# Substitutions in a nanobody against a YlxR domain protein

The target is a YlxR domain-containing protein from Micrococcales: MVASGLRLKPIRTCVGCRQRDSVENLMRVVLVGNTIKINQDGNLPGRGAWFHESCSQLAIDRKGFQRALGATDLVEFEAWLRNKAENMLKSR

The starting binder is a 123-residue nanobody: EVQLVESGGGLVQPGGSLTLSCAASGFTVSKFLMAWYRQAPGKKRELVAGIYVNGITLYMDSVKGRFTISRDNAKNSVYLQMNSLRAEDTAVYYCATSRLGFSISNPDAYALWGQGTLVTVSS

In silico complex, binder last:
Amino acid sequence: MVASGLRLKPIRTCVGCRQRDSVENLMRVVLVGNTIKINQDGNLPGRGAWFHESCSQLAIDRKGFQRALGATDLVEFEAWLRNKAENMLKSR
Amino acid sequence: EVQLVESGGGLVQPGGSLTLSCAASGFTVSKFLMAWYRQAPGKKRELVAGIYVNGITLYMDSVKGRFTISRDNAKNSVYLQMNSLRAEDTAVYYCATSRLGFSISNPDAYALWGQGTLVTVSS
């Protein structure tokens, strides 16, 4: 590996599409109680799961957060995703 | 304004093929989960096929191996190639874009629907 002023980023697996990617292309959630919380600043402690933003719905449908974290409550995550999708349509 | 316009329906013999098209305007199809639903007379609207933002596809069991969903980002369009058609495939077919955060199989998951295109498979 040649690092010409660049720093290597950790590689993680998206729980939606199952592809490996640099963390700079992924979002992280952590388990808090029985729910998942988006780790907006990247610094929340605990075991996390990673996903491409474009794979958000796929991760839900494949139960990726349940498998990776044992999450049983996706209500907050699903609400975040619904709000984002609605804003994309309304921004016209 | 945002809209979806289906086309390509028609009358076809059993064993035949049709290609349905769904042209989107006012938004970019590659940024949304896109799906085809169908509704036969007297039946509930049911998911036929979906394509996720990342390109992964999903099909109902009865159409696997016969139908193919695809997306052409340059034409901002989604297609449903239907082969080996059967009488039970007769329905109005709808293109839809998701309300993300709901189950893909739930019709309430979709924020925008086309007007539908009729496919009739004569028995």
């Amino acid at each position: 590996m040649v690092a010409s002023g660049l720093r290597l980023k950790p590689i993680r697996t998206c729980v939606g599409c199952r592809q490996r990617d640099s963390v700079e292309n992924l979002m992280r959630v952590v388990l808090v109680g029985n729910t998942i919380k988006i780790n907006q600043d990247g610094n929340l402690p605990g075991r996390g799961a990673w996903f491409h933003e474009s794979c958000s719905q796929l991760a839900i449908d494949r139960k990726g957060f349940q498998r990776a974290l044992g999450a049983t409550d996706l209500v907050e995550f699903e609400a975040w995703l619904r709000n984002k999708a609605e804003n994309m349509l309304k921004s016209r | 304004e945002v809209q979806l316009v289906e086309s390509g329906g028609g009358l076809v013999q059993p064993g035949g093929s049709l290609t349905l098209s769904c042209a989107a305007s006012g938004f970019t199809v590659s940024k949304f989960l896109m799906a085809w639903y169908r509704q036969a007379p007297g039946k509930k609207r049911e998911l036929v096929a979906g394509i996720y933002v990342n390109g992964i596809t999903l099909y109902m069991d009865s159409v696997k191996g016969r139908f193919t969903i695809s997306r052409d980002n340059a034409k901002n369009s989604v297609y449903l190639q239907m082969n080996s058609l059967r009488a039970e495939d007769t329905a109005v077919y709808y293109c839809a874009t998701s309300r993300l955060g709901f189950s893909i199989s739930n019709p309430d998951a979709y924020a925008l629907w086309g007007q539908g295109t009729l496919v009739t498979v004569s028995s």

The site is mostly helical. The binder's CDR2 loop meets target C17 and the stretch from S54 to D61, CDR1 covers target M88 and L89, and CDR3 spans target Q57, D61, L81, R82 and A85. Numbering is sequential along each chain and follows no antibody scheme. All structures and binding effects here come from computation, not measurement.

## Step 1: Y52H+L100Y+G101V

The starting design is the first baseline. Its Y52 lies against target Q57, L58 and D61 and hydrogen-bonds to D61. In CDR3, L100 touches target Q57, L81 and A85, while the G101 backbone hydrogen-bonds to target Q57 and R82.

Y52H+L100Y+G101V impairs predicted binding and is discarded. No reliable pose emerges. A shorter reach toward D61 or crowding in CDR3 could be responsible, but the effects cannot be separated.

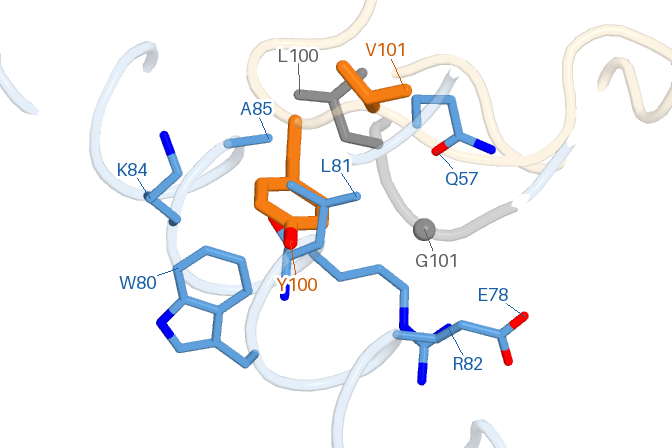
L100Y and G101V are laid onto the earlier pose near target Q57, L81, R82 and A85, with old side chains gray, new ones orange and target residues blue. Each close-up shows one of several predicted models, with close polar atoms joined by dashes; the text follows the consensus of the predictions, so the two can differ.

## Step 2: G101Q+F102Y

Binder G101 and F102 both hydrogen-bond to target Q57 through their backbones, and both contact target R82.

The prediction marks G101Q+F102Y as probably a worse binder, so the baseline stays. The variant cannot be placed with confidence. Both replacements of G101 so far add a side chain where space may be short, though neither is tested alone.

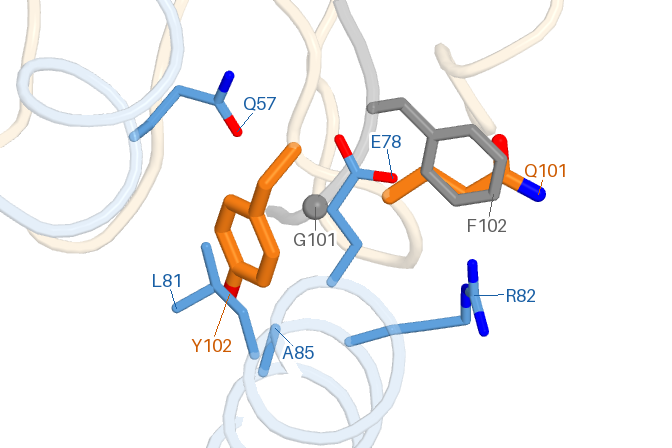
G101Q and F102Y are shown with target Q57, E78, L81, R82 and A85.

## Step 3: V53A+I56W

In CDR2, V53 rests on target S54, and I56 on target C17 and L58.

Following V53A+I56W, predicted binding is enhanced, and the variant becomes the baseline. Both positions keep their partners, and W56 also reaches target R62. Binder N54 now touches S54 and forms a backbone-to-backbone hydrogen bond with it. Alanine may let the loop settle closer, or the broad tryptophan ring may add useful packing.

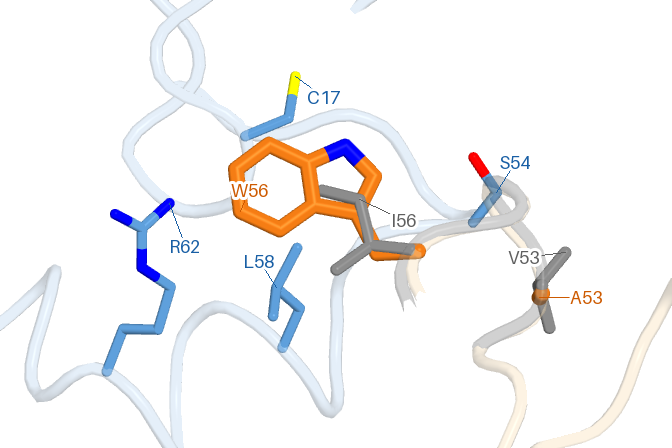
V53A and I56W appear with target C17, S54, L58 and R62.

## Step 4: L100G

Binder L100 sits against target Q57, L81 and A85, and glycine removes its side chain entirely.

Per the model, L100G greatly enhances recognition of the target, and it is carried forward. G100 only grazes target Q57, L81 and R82, so its own contacts do not explain the gain. Less bulk and a freer backbone may help CDR3 fit against the helices.

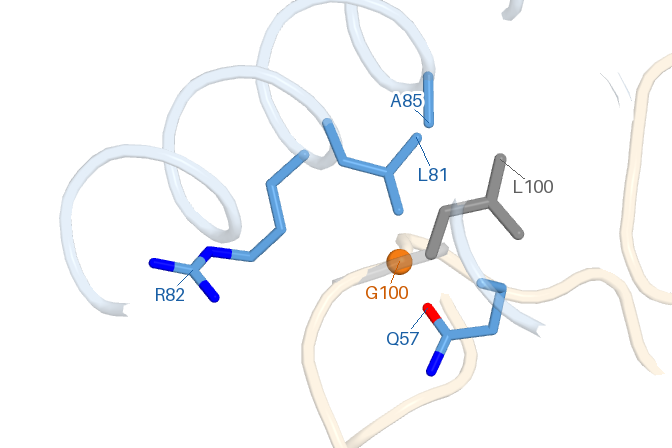
L100G is shown beside target Q57, L81, R82 and A85.

## Step 5: F27K+S98F

F27 in CDR1 leans on target L89, while S98 in CDR3 just brushes target A85.

The F27K+S98F variant is predicted to bind far less strongly than the baseline and is dropped. Its pose is uncertain. Lysine is plausibly a poor partner for the nonpolar L89, and phenylalanine may not fit the space that serine occupies.

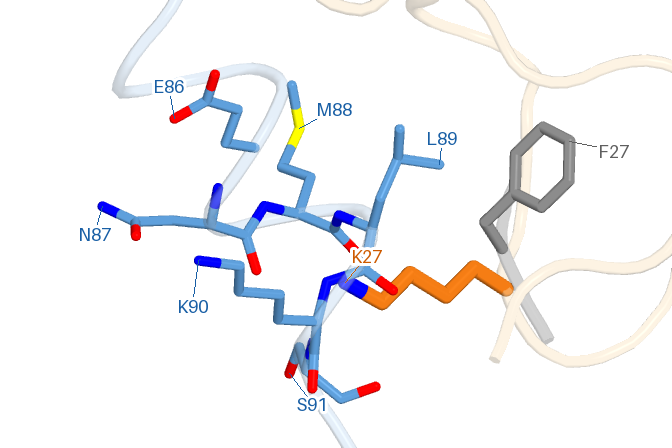
F27K is laid onto the earlier pose near target M88, L89 and their neighbors.

## Step 6: F102T

Binder F102 lies against target R82, and its backbone hydrogen-bonds to target Q57.

Once F102T is made, the computed interaction is severely undermined, and the baseline is retained. The nanobody adopts a different pose, in which T102 has no lasting target contact. In this baseline, the aromatic ring may help hold CDR3 in position.

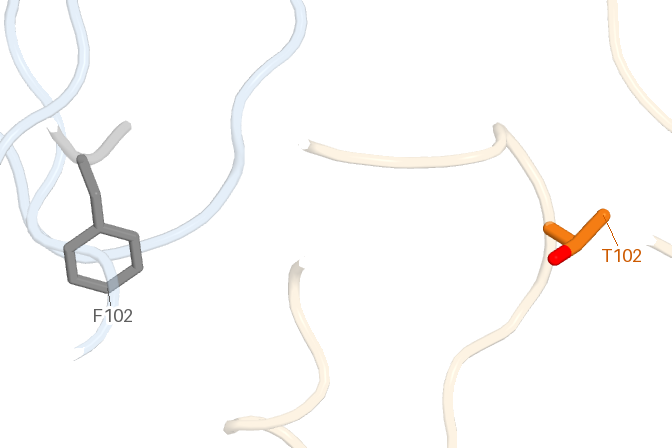
F102T is shown with the old binder laid onto the new pose and no target residue near enough to draw.

## Step 7: N54M+R99Q+G101M

Binder N54 touches target S54 and C55 and shares a backbone hydrogen bond with S54. In CDR3, R99 rests against target R82, and the G101 backbone bonds to target Q57.

N54M+R99Q+G101M sharply impairs predicted binding and is set aside. With no dependable pose and both loops altered, the loss cannot be assigned to one substitution.

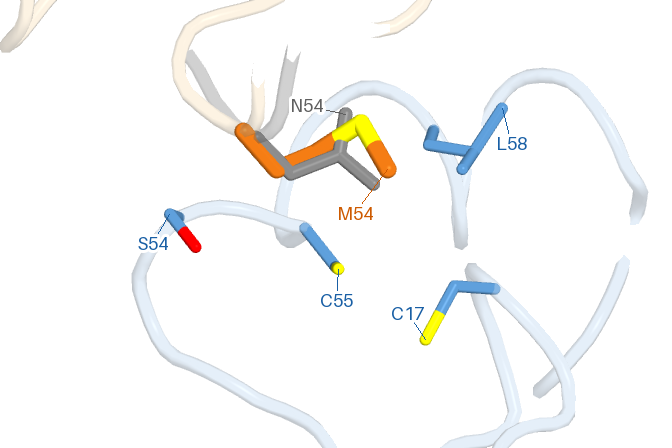
N54M appears with target C17, S54, C55 and L58.

## Step 8: A53T

The methyl group of binder A53 sits in CDR2, where the residue meets target S54.

A53T is computed to be a much worse binder, so alanine stays. T53 still touches S54 and even adds a hydrogen bond to its backbone. The contacts therefore do not explain the loss, although a branched side chain may be awkward so close to the target loop.

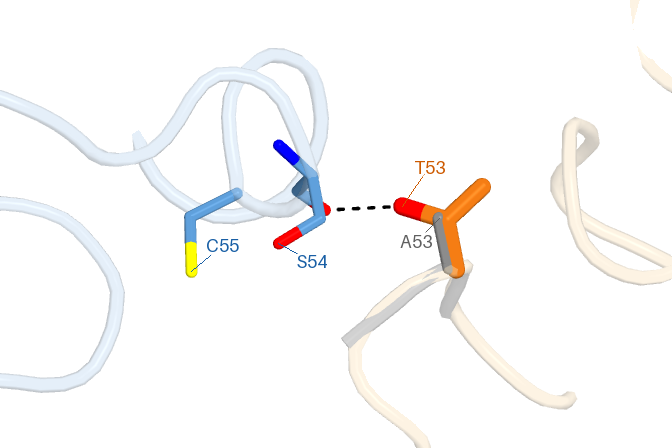
A53T is shown beside target S54 and C55.

## Step 9: A53K

The same alanine, against target S54, now becomes a long, positively charged lysine.

Following A53K, modelled binding is reduced, and the baseline stands. K53 keeps the S54 contact and forms a salt bridge with target E53. Binder L33, G101 and I104 gain interactions with target Q57, R82 and D61, respectively. However, binder N54 loses its packing and backbone hydrogen bond with S54. The larger residue may disturb CDR2 more than the new interactions can repay.

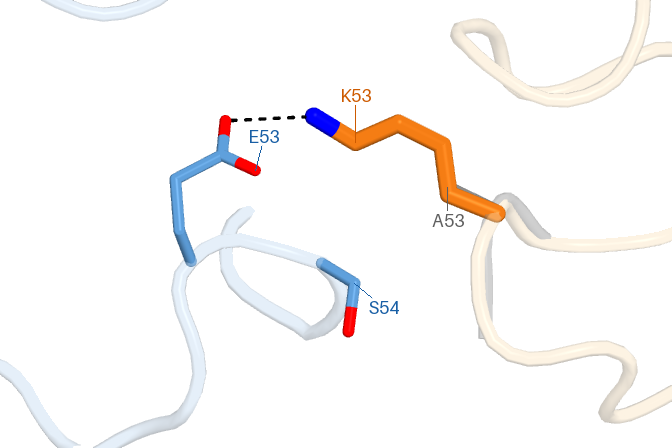
A53K is shown beside target E53 and S54.

## Step 10: F102K

Lysine replaces binder F102, which contacts target R82 and bonds through its backbone to target Q57.

Per the model, F102K strongly impairs recognition, and it is not kept. No trustworthy pose is available. A positive charge near R82 may be repelled, and losing the ring may also matter, as step 6 suggests for this same baseline.

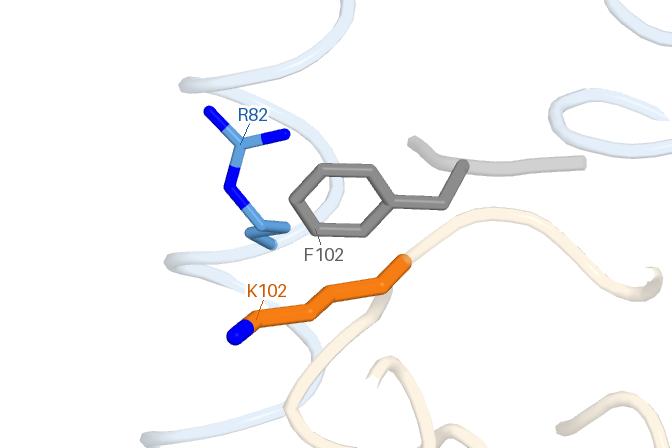
F102K is laid onto the earlier pose next to target R82.

## Step 11: F32K

F32 in CDR1 covers a nonpolar patch formed by target A85, M88 and L89.

The F32K variant is expected to bind far less strongly than the baseline and is rejected. K32 makes only glancing contact with A85, although binder L33 gains a contact with target Q57. The likely cost is lost hydrophobic packing, since a flexible, charged chain cannot cover this patch as a ring does.

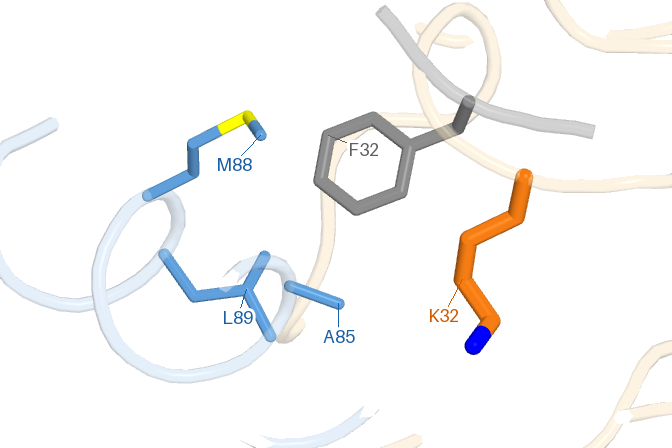
F32K appears with target A85, M88 and L89.

## Step 12: A109S

Binder A109 lies in CDR3 and makes no persistent contact with the target.

Once A109S is made, the predicted interaction is strengthened, giving a new baseline. S109 has no stable target contact either, and binder F102 ceases to lie against target R82. The contacts do not explain the gain, which may come indirectly from loop shape.

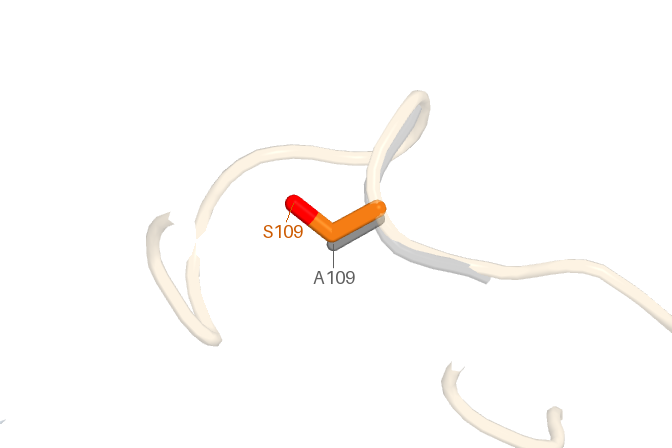
A109S is shown with no target residue close enough to draw.

## Step 13: A53M+R99G+S103V

Binder A53 meets target S54. In CDR3, R99 rests on target R82 and S103 lightly touches target D61.

A53M+R99G+S103V greatly impairs computed binding and is discarded. The pose is unresolved. The result fits the earlier losses on enlarging A53, but removing the arginine side chain or adding valine could also contribute.

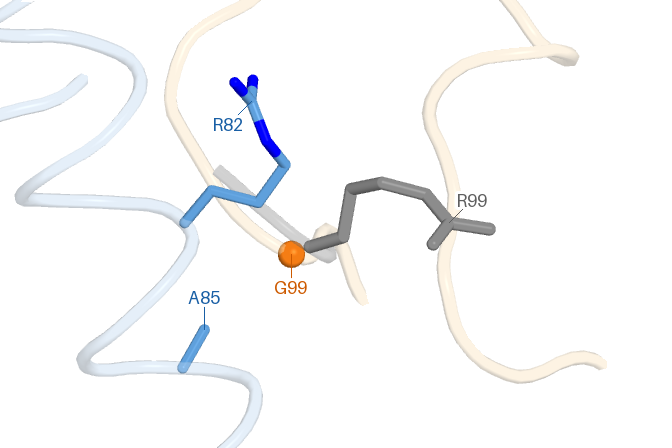
R99G is shown near target R82 and A85.

## Step 14: S103K

Binder S103, which skims the negatively charged target D61, becomes lysine.

The prediction marks S103K as probably a worse binder, and serine stays. K103 makes no sustained target contact, while binder F102 regains its contact with target R82. The cause of the loss is unclear, but a nearby opposite charge evidently does not guarantee a salt bridge.

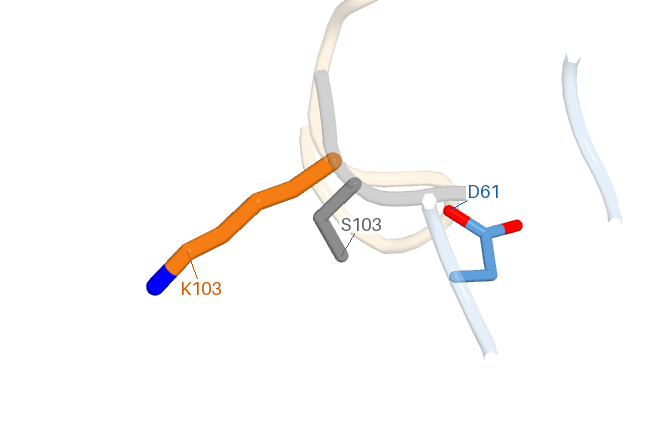
S103K is shown with target D61.

## Step 15: A53N

Binder A53, still against target S54, is exchanged for polar asparagine.

Following A53N, predicted binding is greatly reduced, and the baseline is unchanged. N53 still touches S54, and binder F102 again meets target R82. These contacts reveal no cause, but the series suggests that position 53 accommodates little beyond a methyl group. Size is not the whole explanation, since lysine costs less than threonine does.

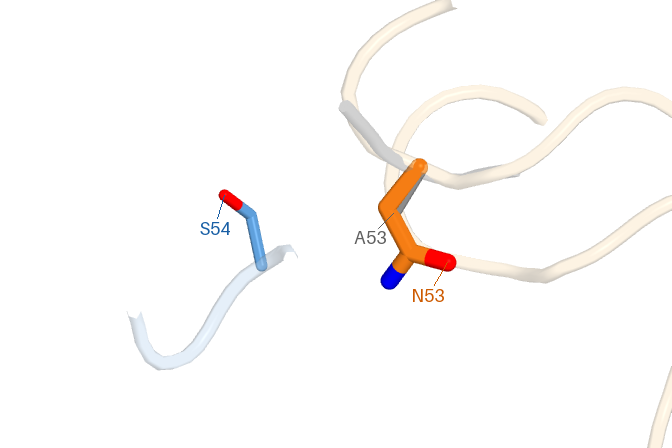
A53N is shown beside target S54.

## Step 16: W56I+F102T+P107E

Binder W56 touches target C17, L58 and R62. In CDR3, the F102 backbone bonds to target Q57, and P107 has no regular target partner.

Per the model, W56I+F102T+P107E probably enhances recognition, and it is kept. I56 retains C17 and L58 but not R62. T102 grazes target Q57, I60, D61 and E78, while E107 finds no lasting partner. Binder L33 gains contact with Q57, the binder I104 backbone hydrogen-bonds to D61, and binder N54 loses its backbone bond to target S54.

F102T is very damaging alone in step 6, so its effect appears to depend on context. S109 or E107 may reshape CDR3 so that the ring is dispensable, but no variant isolates this.

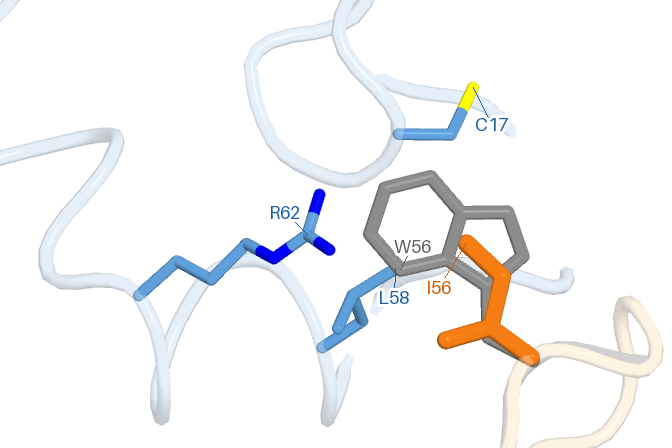
W56I appears with target C17, L58 and R62.

## The resulting design

The best design comes from step 16, carries V53A+L100G+F102T+P107E+A109S, and is predicted to bind far better than the start, with a confidently modelled interface.

Its sequence is: EVQLVESGGGLVQPGGSLTLSCAASGFTVSKFLMAWYRQAPGKKRELVAGIYANGITLYMDSVKGRFTISRDNAKNSVYLQMNSLRAEDTAVYYCATSRGGTSISNEDSYALWGQGTLVTVSS

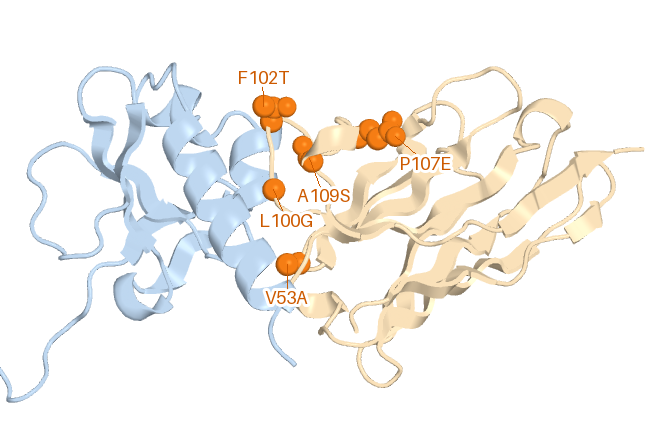
The whole final complex shows the target in pale blue and the binder in pale orange, with side chains that differ from the start as orange spheres.

## What this target wants from a binder

The predictions favor nonpolar cover over target A85, M88 and L89, supplied by binder F32, with F27 and V2 also on L89. In CDR2, they favor a small alanine at 53 against target S54 and a hydrophobic residue at 56, either isoleucine or tryptophan, against target C17 and L58. The best design retains Y52, which both packs against and hydrogen-bonds to target D61.

In CDR3, backbone fit appears to matter more than bulk. Glycine is favored at 100, the backbones of G101 and I104 hydrogen-bond to target Q57 and D61, respectively, and R99 lies against target R82. Serine is favored at 109 despite lacking a stable contact, and the choice at 102 seems to depend on the surrounding sequence.

The predictions argue against enlarging A53 and against lysine at 32, 102 or 103. Replacing F27, Y52, N54, R99 or G101 also looks risky, although that evidence comes only from combined substitutions.